Side-chain changes in a nanobody designed against an IDEAL domain-containing protein

Target, an IDEAL domain-containing protein from Bacillaceae: MDLIVSSENGIKVECLEYGYKKENLVSHSKTLQCGDVLTVSNKGKYVVGVGWFVLISVNKKIKDYMWTKELEEAIHSNKTMPIIDCMLDYFNVSFQLDRALESRNKQLFLSLSEKKTKLSFLYNRISGKLPVGL

Starting nanobody, numbered sequentially along the chain: QVQLQESGGGLVQAGGSLRLSCAASGSIRRLILVTWYRQAPGKQREWVATMILSVFKSYASSVEGRFTLSRDNAKNTVYLQMNSLKPEDTAVYYCNLDYLGKNYWGQGTQVTVSS

Co-folded model of the target and the binder:
Amino acid sequence: MDLIVSSENGIKVECLEYGYKKENLVSHSKTLQCGDVLTVSNKGKYVVGVGWFVLISVNKKIKDYMWTKELEEAIHSNKTMPIIDCMLDYFNVSFQLDRALESRNKQLFLSLSEKKTKLSFLYNRISGKLPVGL
Amino acid sequence: QVQLQESGGGLVQAGGSLRLSCAASGSIRRLILVTWYRQAPGKQREWVATMILSVFKSYASSVEGRFTLSRDNAKNTVYLQMNSLKPEDTAVYYCNLDYLGKNYWGQGTQVTVSS
Repeated sequence: MDLIVSSENGIKVECLEYGYKKENLVSHSKTLQCGDVLTVSNKGKYVVGVGWFVLISVNKKIKDYMWTKELEEAIHSNKTMPIIDCMLDYFNVSFQLDRALESRNKQLFLSLSEKKTKLSFLYNRISGKLPVGL
Repeated sequence: QVQLQESGGGLVQAGGSLRLSCAASGSIRRLILVTWYRQAPGKQREWVATMILSVFKSYASSVEGRFTLSRDNAKNTVYLQMNSLKPEDTAVYYCNLDYLGKNYWGQGTQVTVSS
């Protein structure tokens, strides 16, 4: 699953250096920027008293074991999203813009235009990664 | 309000298969961190398997190779496919969802494996 950071201020996540329980955990904080593409892998580590860390690639280069609690919070607060959802939002907003223009709804058109500007930035970061036929 | 419903339990002969379901309803749109536990009569609840973001999957050593996690995004449901069942797999199976730092539990589904 590929995610994209959609928050303009980015997100901050704890990354595991080493340790297998809370008492010997060594970690560092990492800031992920708006437009960063995160690739979730099938590799993880459980830290007793803390929870799961999953190996995540940032822009297909840097890999870190990221704390899943913070990733979950970011997804549920709409600070990150699956790239498929981002692509669907982009196309849906594009459709709604056409509808707002046809209905001459100026207030709706302006709000959708602002939303599409951000979605276009994110779309350009993930273009060519979306599987055909989803 | 978050609600979880396990299903798919039942009576099966040793060597058989069952597929358990954990369906989320209410305000949940994504099942990010889902864990299966089981509890046999007179024993403590034990961890069985964990799925994170549909990609990361981890299993207890007692079930690895026999149990498989999967999900259906359209149904907002996580599955536990249980193959090669043994009498020691007999238990009530519970799904747990960690959602925004809170743990939600289903009521459980009984799995009984006869010899």

All structures and binding effects described here were predicted, not measured.

The first variant, S58D+L100F, ranked far lower than the starting design, which remained the lead. In the nanobody, Ser58 of CDR2 had rested against target Trp52, while Leu100 of CDR3 had touched target His76 and made a backbone hydrogen bond to target Glu72. The variant could not be placed reliably, so the effects of the new charge and the new ring could not be separated.

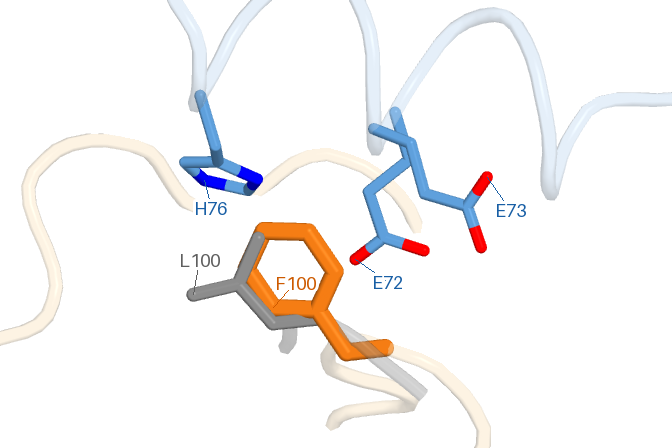
L100F beside target Glu72, Glu73 and His76, with the old side chain gray, the new one orange and target residues blue. Here and below, any dashes link polar atoms that lie close in one sampled model; the discussion ignores those that don't recur across predictions.

I32F+S58D left predicted affinity about unchanged and was not kept. In CDR1, Ile32 had lain against Glu72, Ile75 and His76 of a target helix. Phenylalanine gave up His76 but reached the target's Thr68 and Leu71, while nanobody Phe56 lost target Val54. Asp58 still touched target Trp52. Its tolerance here cast suspicion on Phe100 in the previous variant.

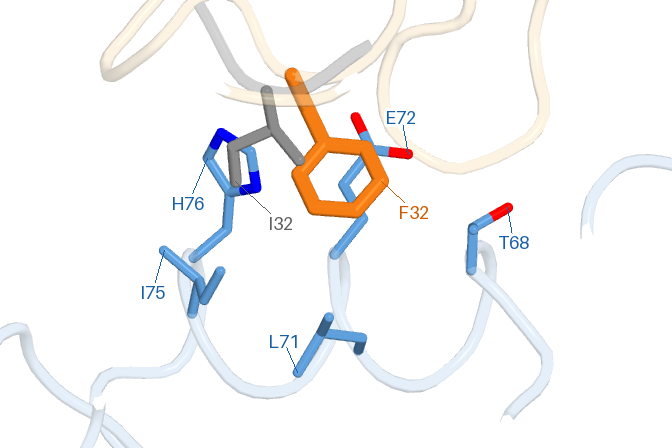
I32F with target Thr68, Leu71, Glu72, Ile75 and His76.

V55T+F56L was a poorer predicted binder and was dropped, with no dependable pose. These CDR2 neighbors had covered a broad patch, Val55 meeting target Met1, Val40, Ser41 and Asn42, and Phe56 spanning target Asn42, Lys43, Gly44, Trp52 and Val54. Adding a hydroxyl and removing a ring may both have reduced nonpolar burial.

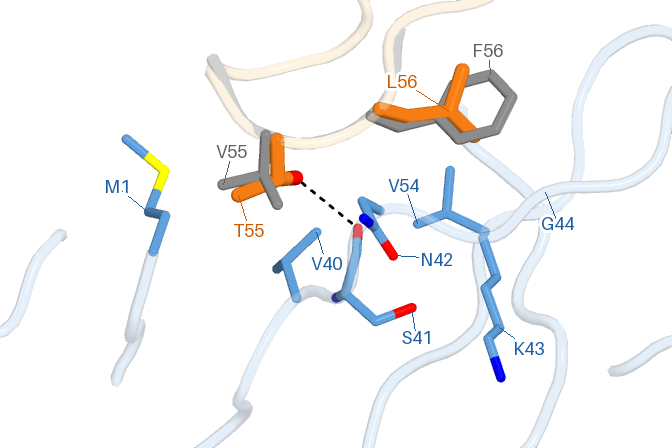
V55T and F56L near target Met1, Val40 to Gly44, and Val54.

For L53W+L100F, the predicted effect was strongly negative, and the starting design stayed. Leu53 of CDR2 had made a hydrophobic contact with target Val40, where tryptophan may have been too bulky. However, the variant's placement was uncertain, and it again contained Phe100.

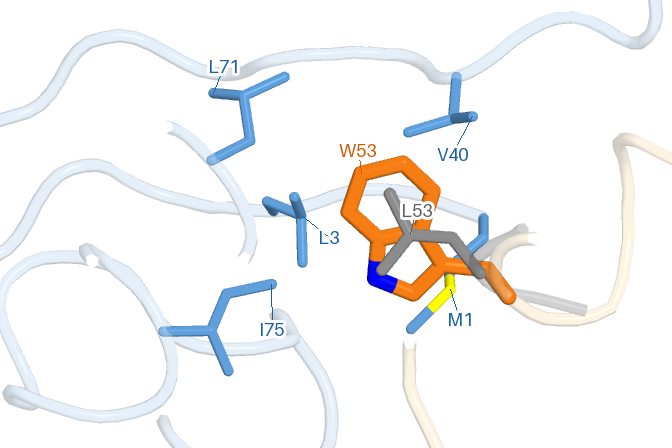
L53W among target Met1, Leu3, Val40, Leu71 and Ile75.

D98Q+Y99I ranked about level with the current lead and was set aside. Glutamine removed a CDR3 negative charge near target Glu72, which it only grazed. Ile99 kept the tyrosine's contact with target His76 and added a backbone hydrogen bond to Glu72. These apparent gains may have been offset by the loss of a backbone hydrogen bond between nanobody Lys57 and target Asn42.

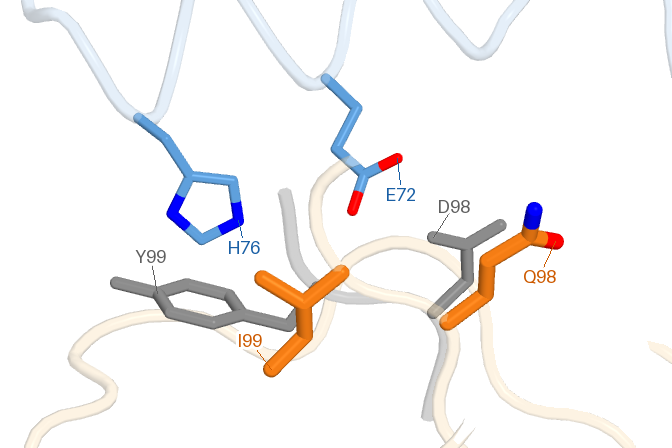
D98Q and Y99I beside target Glu72 and His76.

L33I+K57T was expected to enhance affinity and became the current lead. Leu33 of CDR1 had only brushed target Trp52 and Thr68, whereas isoleucine, which branches nearer the backbone, settled against target Thr68 and Glu72. Thr57 preserved the backbone hydrogen bond to target Asn42, though nanobody Ile32 lost target His76. A closer fit at position 33 was a plausible cause, but neither change was tested alone.

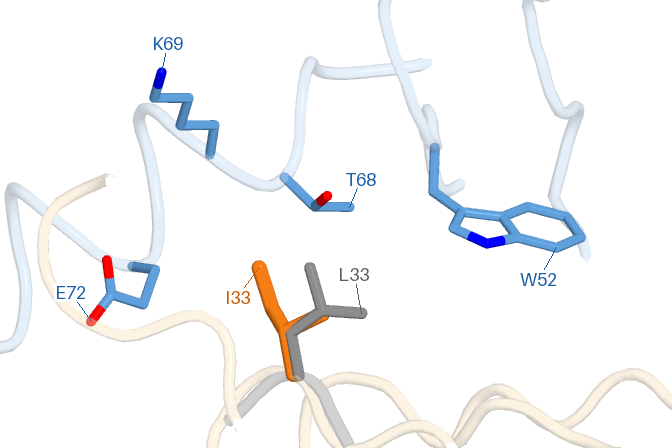
L33I with target Trp52, Thr68, Lys69 and Glu72.

I32L+L100N was a better predicted binder, and both changes were carried forward. Leu32 retained target Glu72 and Ile75 and recovered His76. Asn100 lost a contact with target Glu73 but kept His76 and the backbone hydrogen bond to Glu72, so this position did not seem to need a hydrophobic side chain. Elsewhere, nanobody Leu53 reached target Leu71, and nanobody Asp98 no longer sat close to the like charge of Glu72. Any of these shifts could have helped.

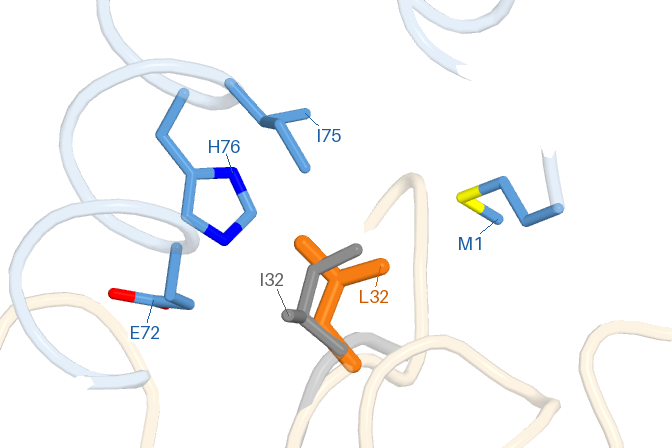
I32L with target Met1, Glu72, Ile75 and His76.

L53D+N100F ranked far below the current lead and was discarded, its position on the target unresolved. Leu53 had been lying against target Val40 and Leu71, nonpolar partners that would offer a carboxylate little in exchange for its lost water. The return of Phe100 beside the target helix was an equally possible cause.

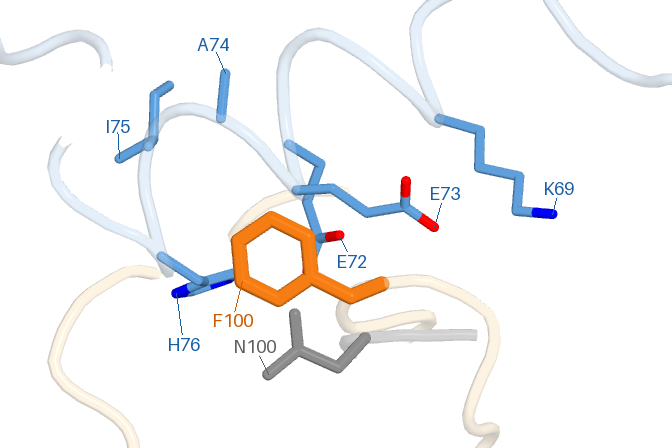
N100F, laid onto the earlier design's pose, near target Lys69 and Glu72 to His76.

I33L+N100F was expected to reduce affinity greatly and was not adopted. Leu33 touched target Glu72 but lost Thr68. Phe100 still met target His76 but lacked the backbone hydrogen bond to Glu72, and nanobody Leu53 lost target Leu71. The ring may have displaced the CDR3 backbone, which would fit the poor showing of every Phe100 variant, although the reversal at position 33 could also have contributed.

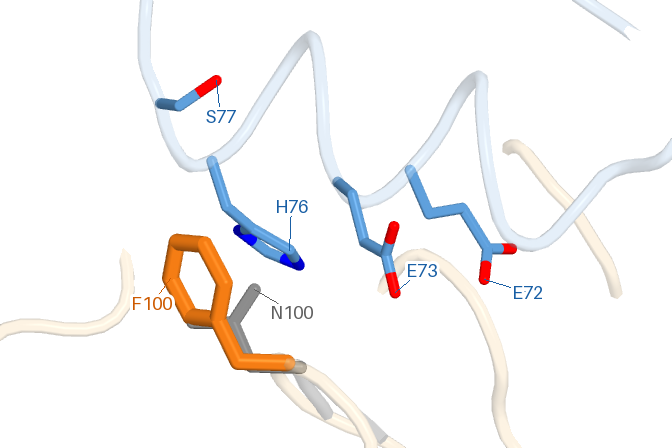
N100F beside target Glu72, Glu73, His76 and Ser77.

The predicted effect of V55M+T57S was sharply negative, leaving the lead unchanged. Val55 had fitted against target Met1, Val40 and Ser41, and Thr57 had bonded to target Asn42 through the backbone. Serine could in principle make the same bond, so the longer methionine was the likelier problem, but there was no trustworthy pose to check.

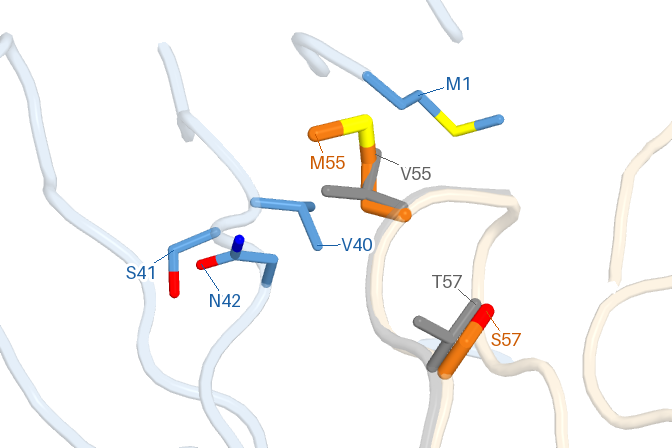
V55M and T57S near target Met1, Val40, Ser41 and Asn42.

L53K+Y99T was a much poorer predicted binder and was rejected. It too could not be placed with confidence. Lysine brought a charge to the position facing target Val40 and Leu71, and threonine removed the ring that had met target His76. As with aspartate, a charge at position 53 probably suited its nonpolar surroundings poorly.

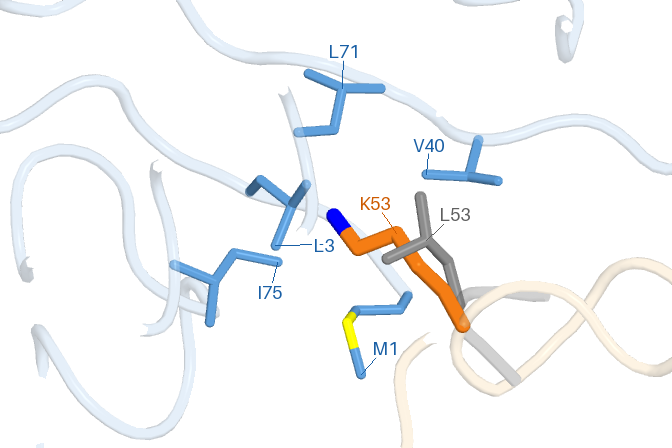
L53K, laid onto the earlier design's pose, among target Met1, Leu3, Val40, Leu71 and Ile75.

R30Y+N100K ranked higher and took over as the current lead. Arg30 of CDR1 had touched target Ile75 and Pro82 and formed a salt bridge with target Asp85. Tyrosine exchanged the bridge for a hydrogen bond and lay against all three residues as well as target His76, suggesting that a broad ring with a polar tip suited this mixed surface. Lys100 kept the contacts of asparagine, with no salt bridge evident. Nanobody Leu32 gained target Met1, while Leu53 lost target Leu71. The credit belonged to the pair.

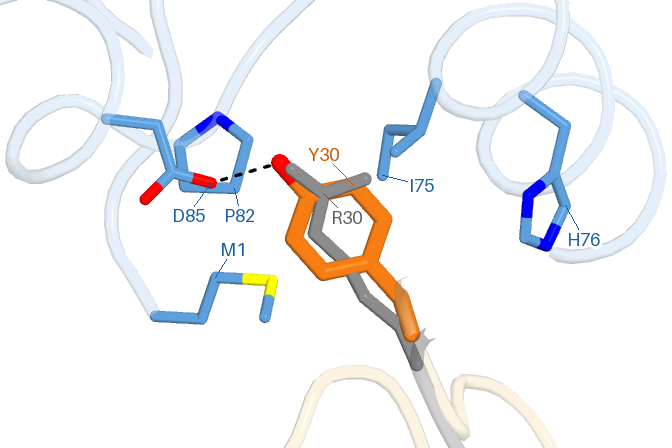
R30Y with target Met1, Ile75, His76, Pro82 and Asp85.

With S58Q+Y99L, a large reduction in affinity was expected, and the lead was retained. Gln58 still touched target Trp52, and Leu99 still touched target His76. The only contact lost was between nanobody Tyr30 and His76, too little to explain so large a fall.

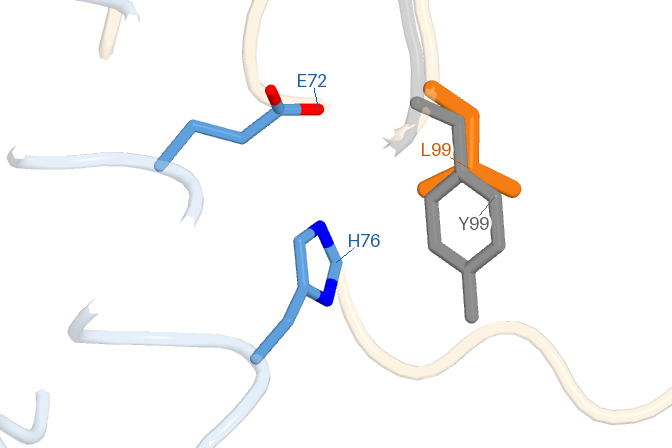
Y99L beside target Glu72 and His76.

L32N+V55W ranked much lower and was abandoned, with no reliable model of the complex. Leu32 had bridged target Met1, Glu72, Ile75 and His76, which the shorter, polar asparagine would probably cover less well. Tryptophan may have overfilled the space that Val55 had occupied by target Met1, Val40 and Ser41.

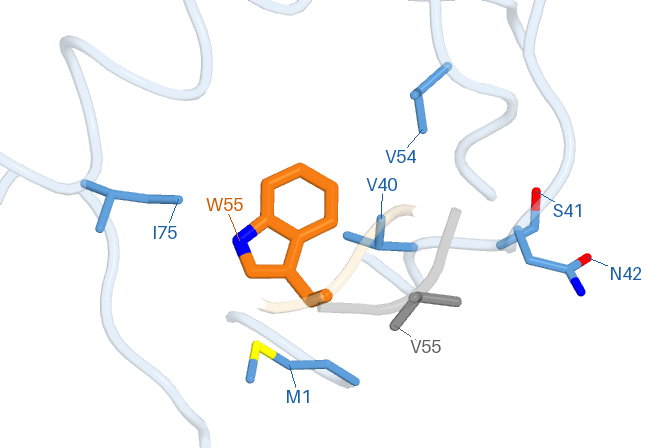
V55W near target Met1, Val40, Ser41, Asn42, Val54 and Ile75.

V55T+S58M had a strongly negative predicted effect and was not kept. Thr55 stayed against target Val40 and Ser41 but replaced the nonpolar contact with target Met1 by a hydrogen bond to its backbone. Met58 still met target Trp52. Nanobody Ser54 gained Met1, but Tyr30 lost target His76 and Ile33 lost target Thr68. These losses in CDR1 suggested that one or both changes had shifted how the nanobody sat.

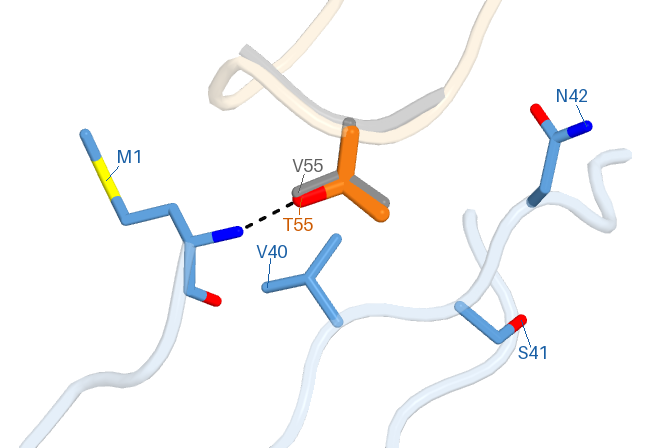
V55T with target Met1, Val40, Ser41 and Asn42.

Y30R+V55S was a poorer predicted binder, so the current lead stood. Arginine restored the salt bridge with target Asp85 but lost target His76. Ser55 hydrogen-bonded to the backbone of target Met1 and still touched Val40, but no longer Ser41. Nanobody Leu53 regained target Leu71, and Thr57 added a hydrogen bond to target Asn42. The added polar bonds apparently did not repay the reduced coverage at positions 30 and 55.

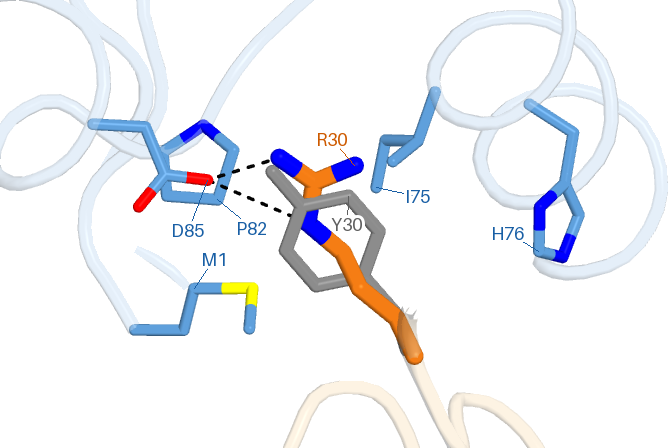
Y30R with target Met1, Ile75, His76, Pro82 and Asp85.

The best design overall carried R30Y+I32L+L33I+K57T+L100K. It was a far better predicted binder than the starting nanobody, and its interface was modelled with confidence.

Final sequence: QVQLQESGGGLVQAGGSLRLSCAASGSIRYLLIVTWYRQAPGKQREWVATMILSVFTSYASSVEGRFTLSRDNAKNTVYLQMNSLKPEDTAVYYCNLDYKGKNYWGQGTQVTVSS

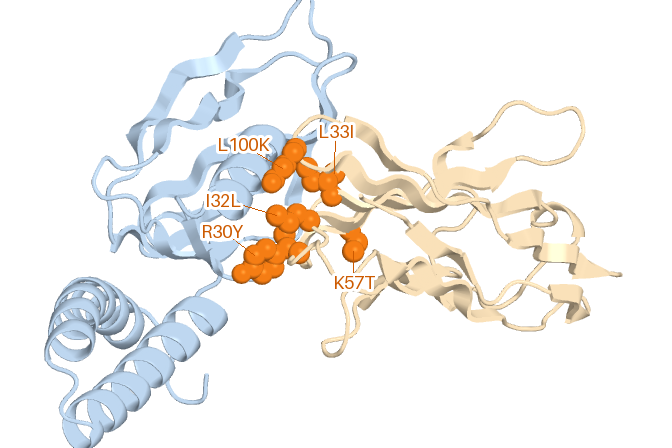
The whole final complex, with the target pale blue, the nanobody pale orange and the side chains that differ from the start as orange spheres.

The predictions favored close, largely nonpolar coverage of two target surfaces, although the paired changes made each single-position preference an inference. Along the helix from Thr68 to His76, they favored leucine at nanobody position 32 and isoleucine at 33, with tyrosine at 30 reaching on to target Pro82 and Asp85. Nanobody Tyr99 met target His76, and none of its replacements improved on it. Position 100 accepted leucine, asparagine or lysine, each preserving the backbone hydrogen bond to target Glu72.

On the strands and adjoining loops, the favored CDR2 held Leu53 against target Val40, a compact Val55 against target Met1, Val40 and Ser41, and the Phe56 ring across target Asn42 to Gly44, Trp52 and Val54. Nanobody Thr50, Ile52 and Ser58 also surrounded target Trp52, while Thr57 kept a backbone hydrogen bond to target Asn42. The predictions argued against phenylalanine at nanobody position 100, charge or extra bulk at 53, larger or more polar residues at 55, and long side chains at 58. An added hydrogen bond or salt bridge did not in itself signal a better predicted binder.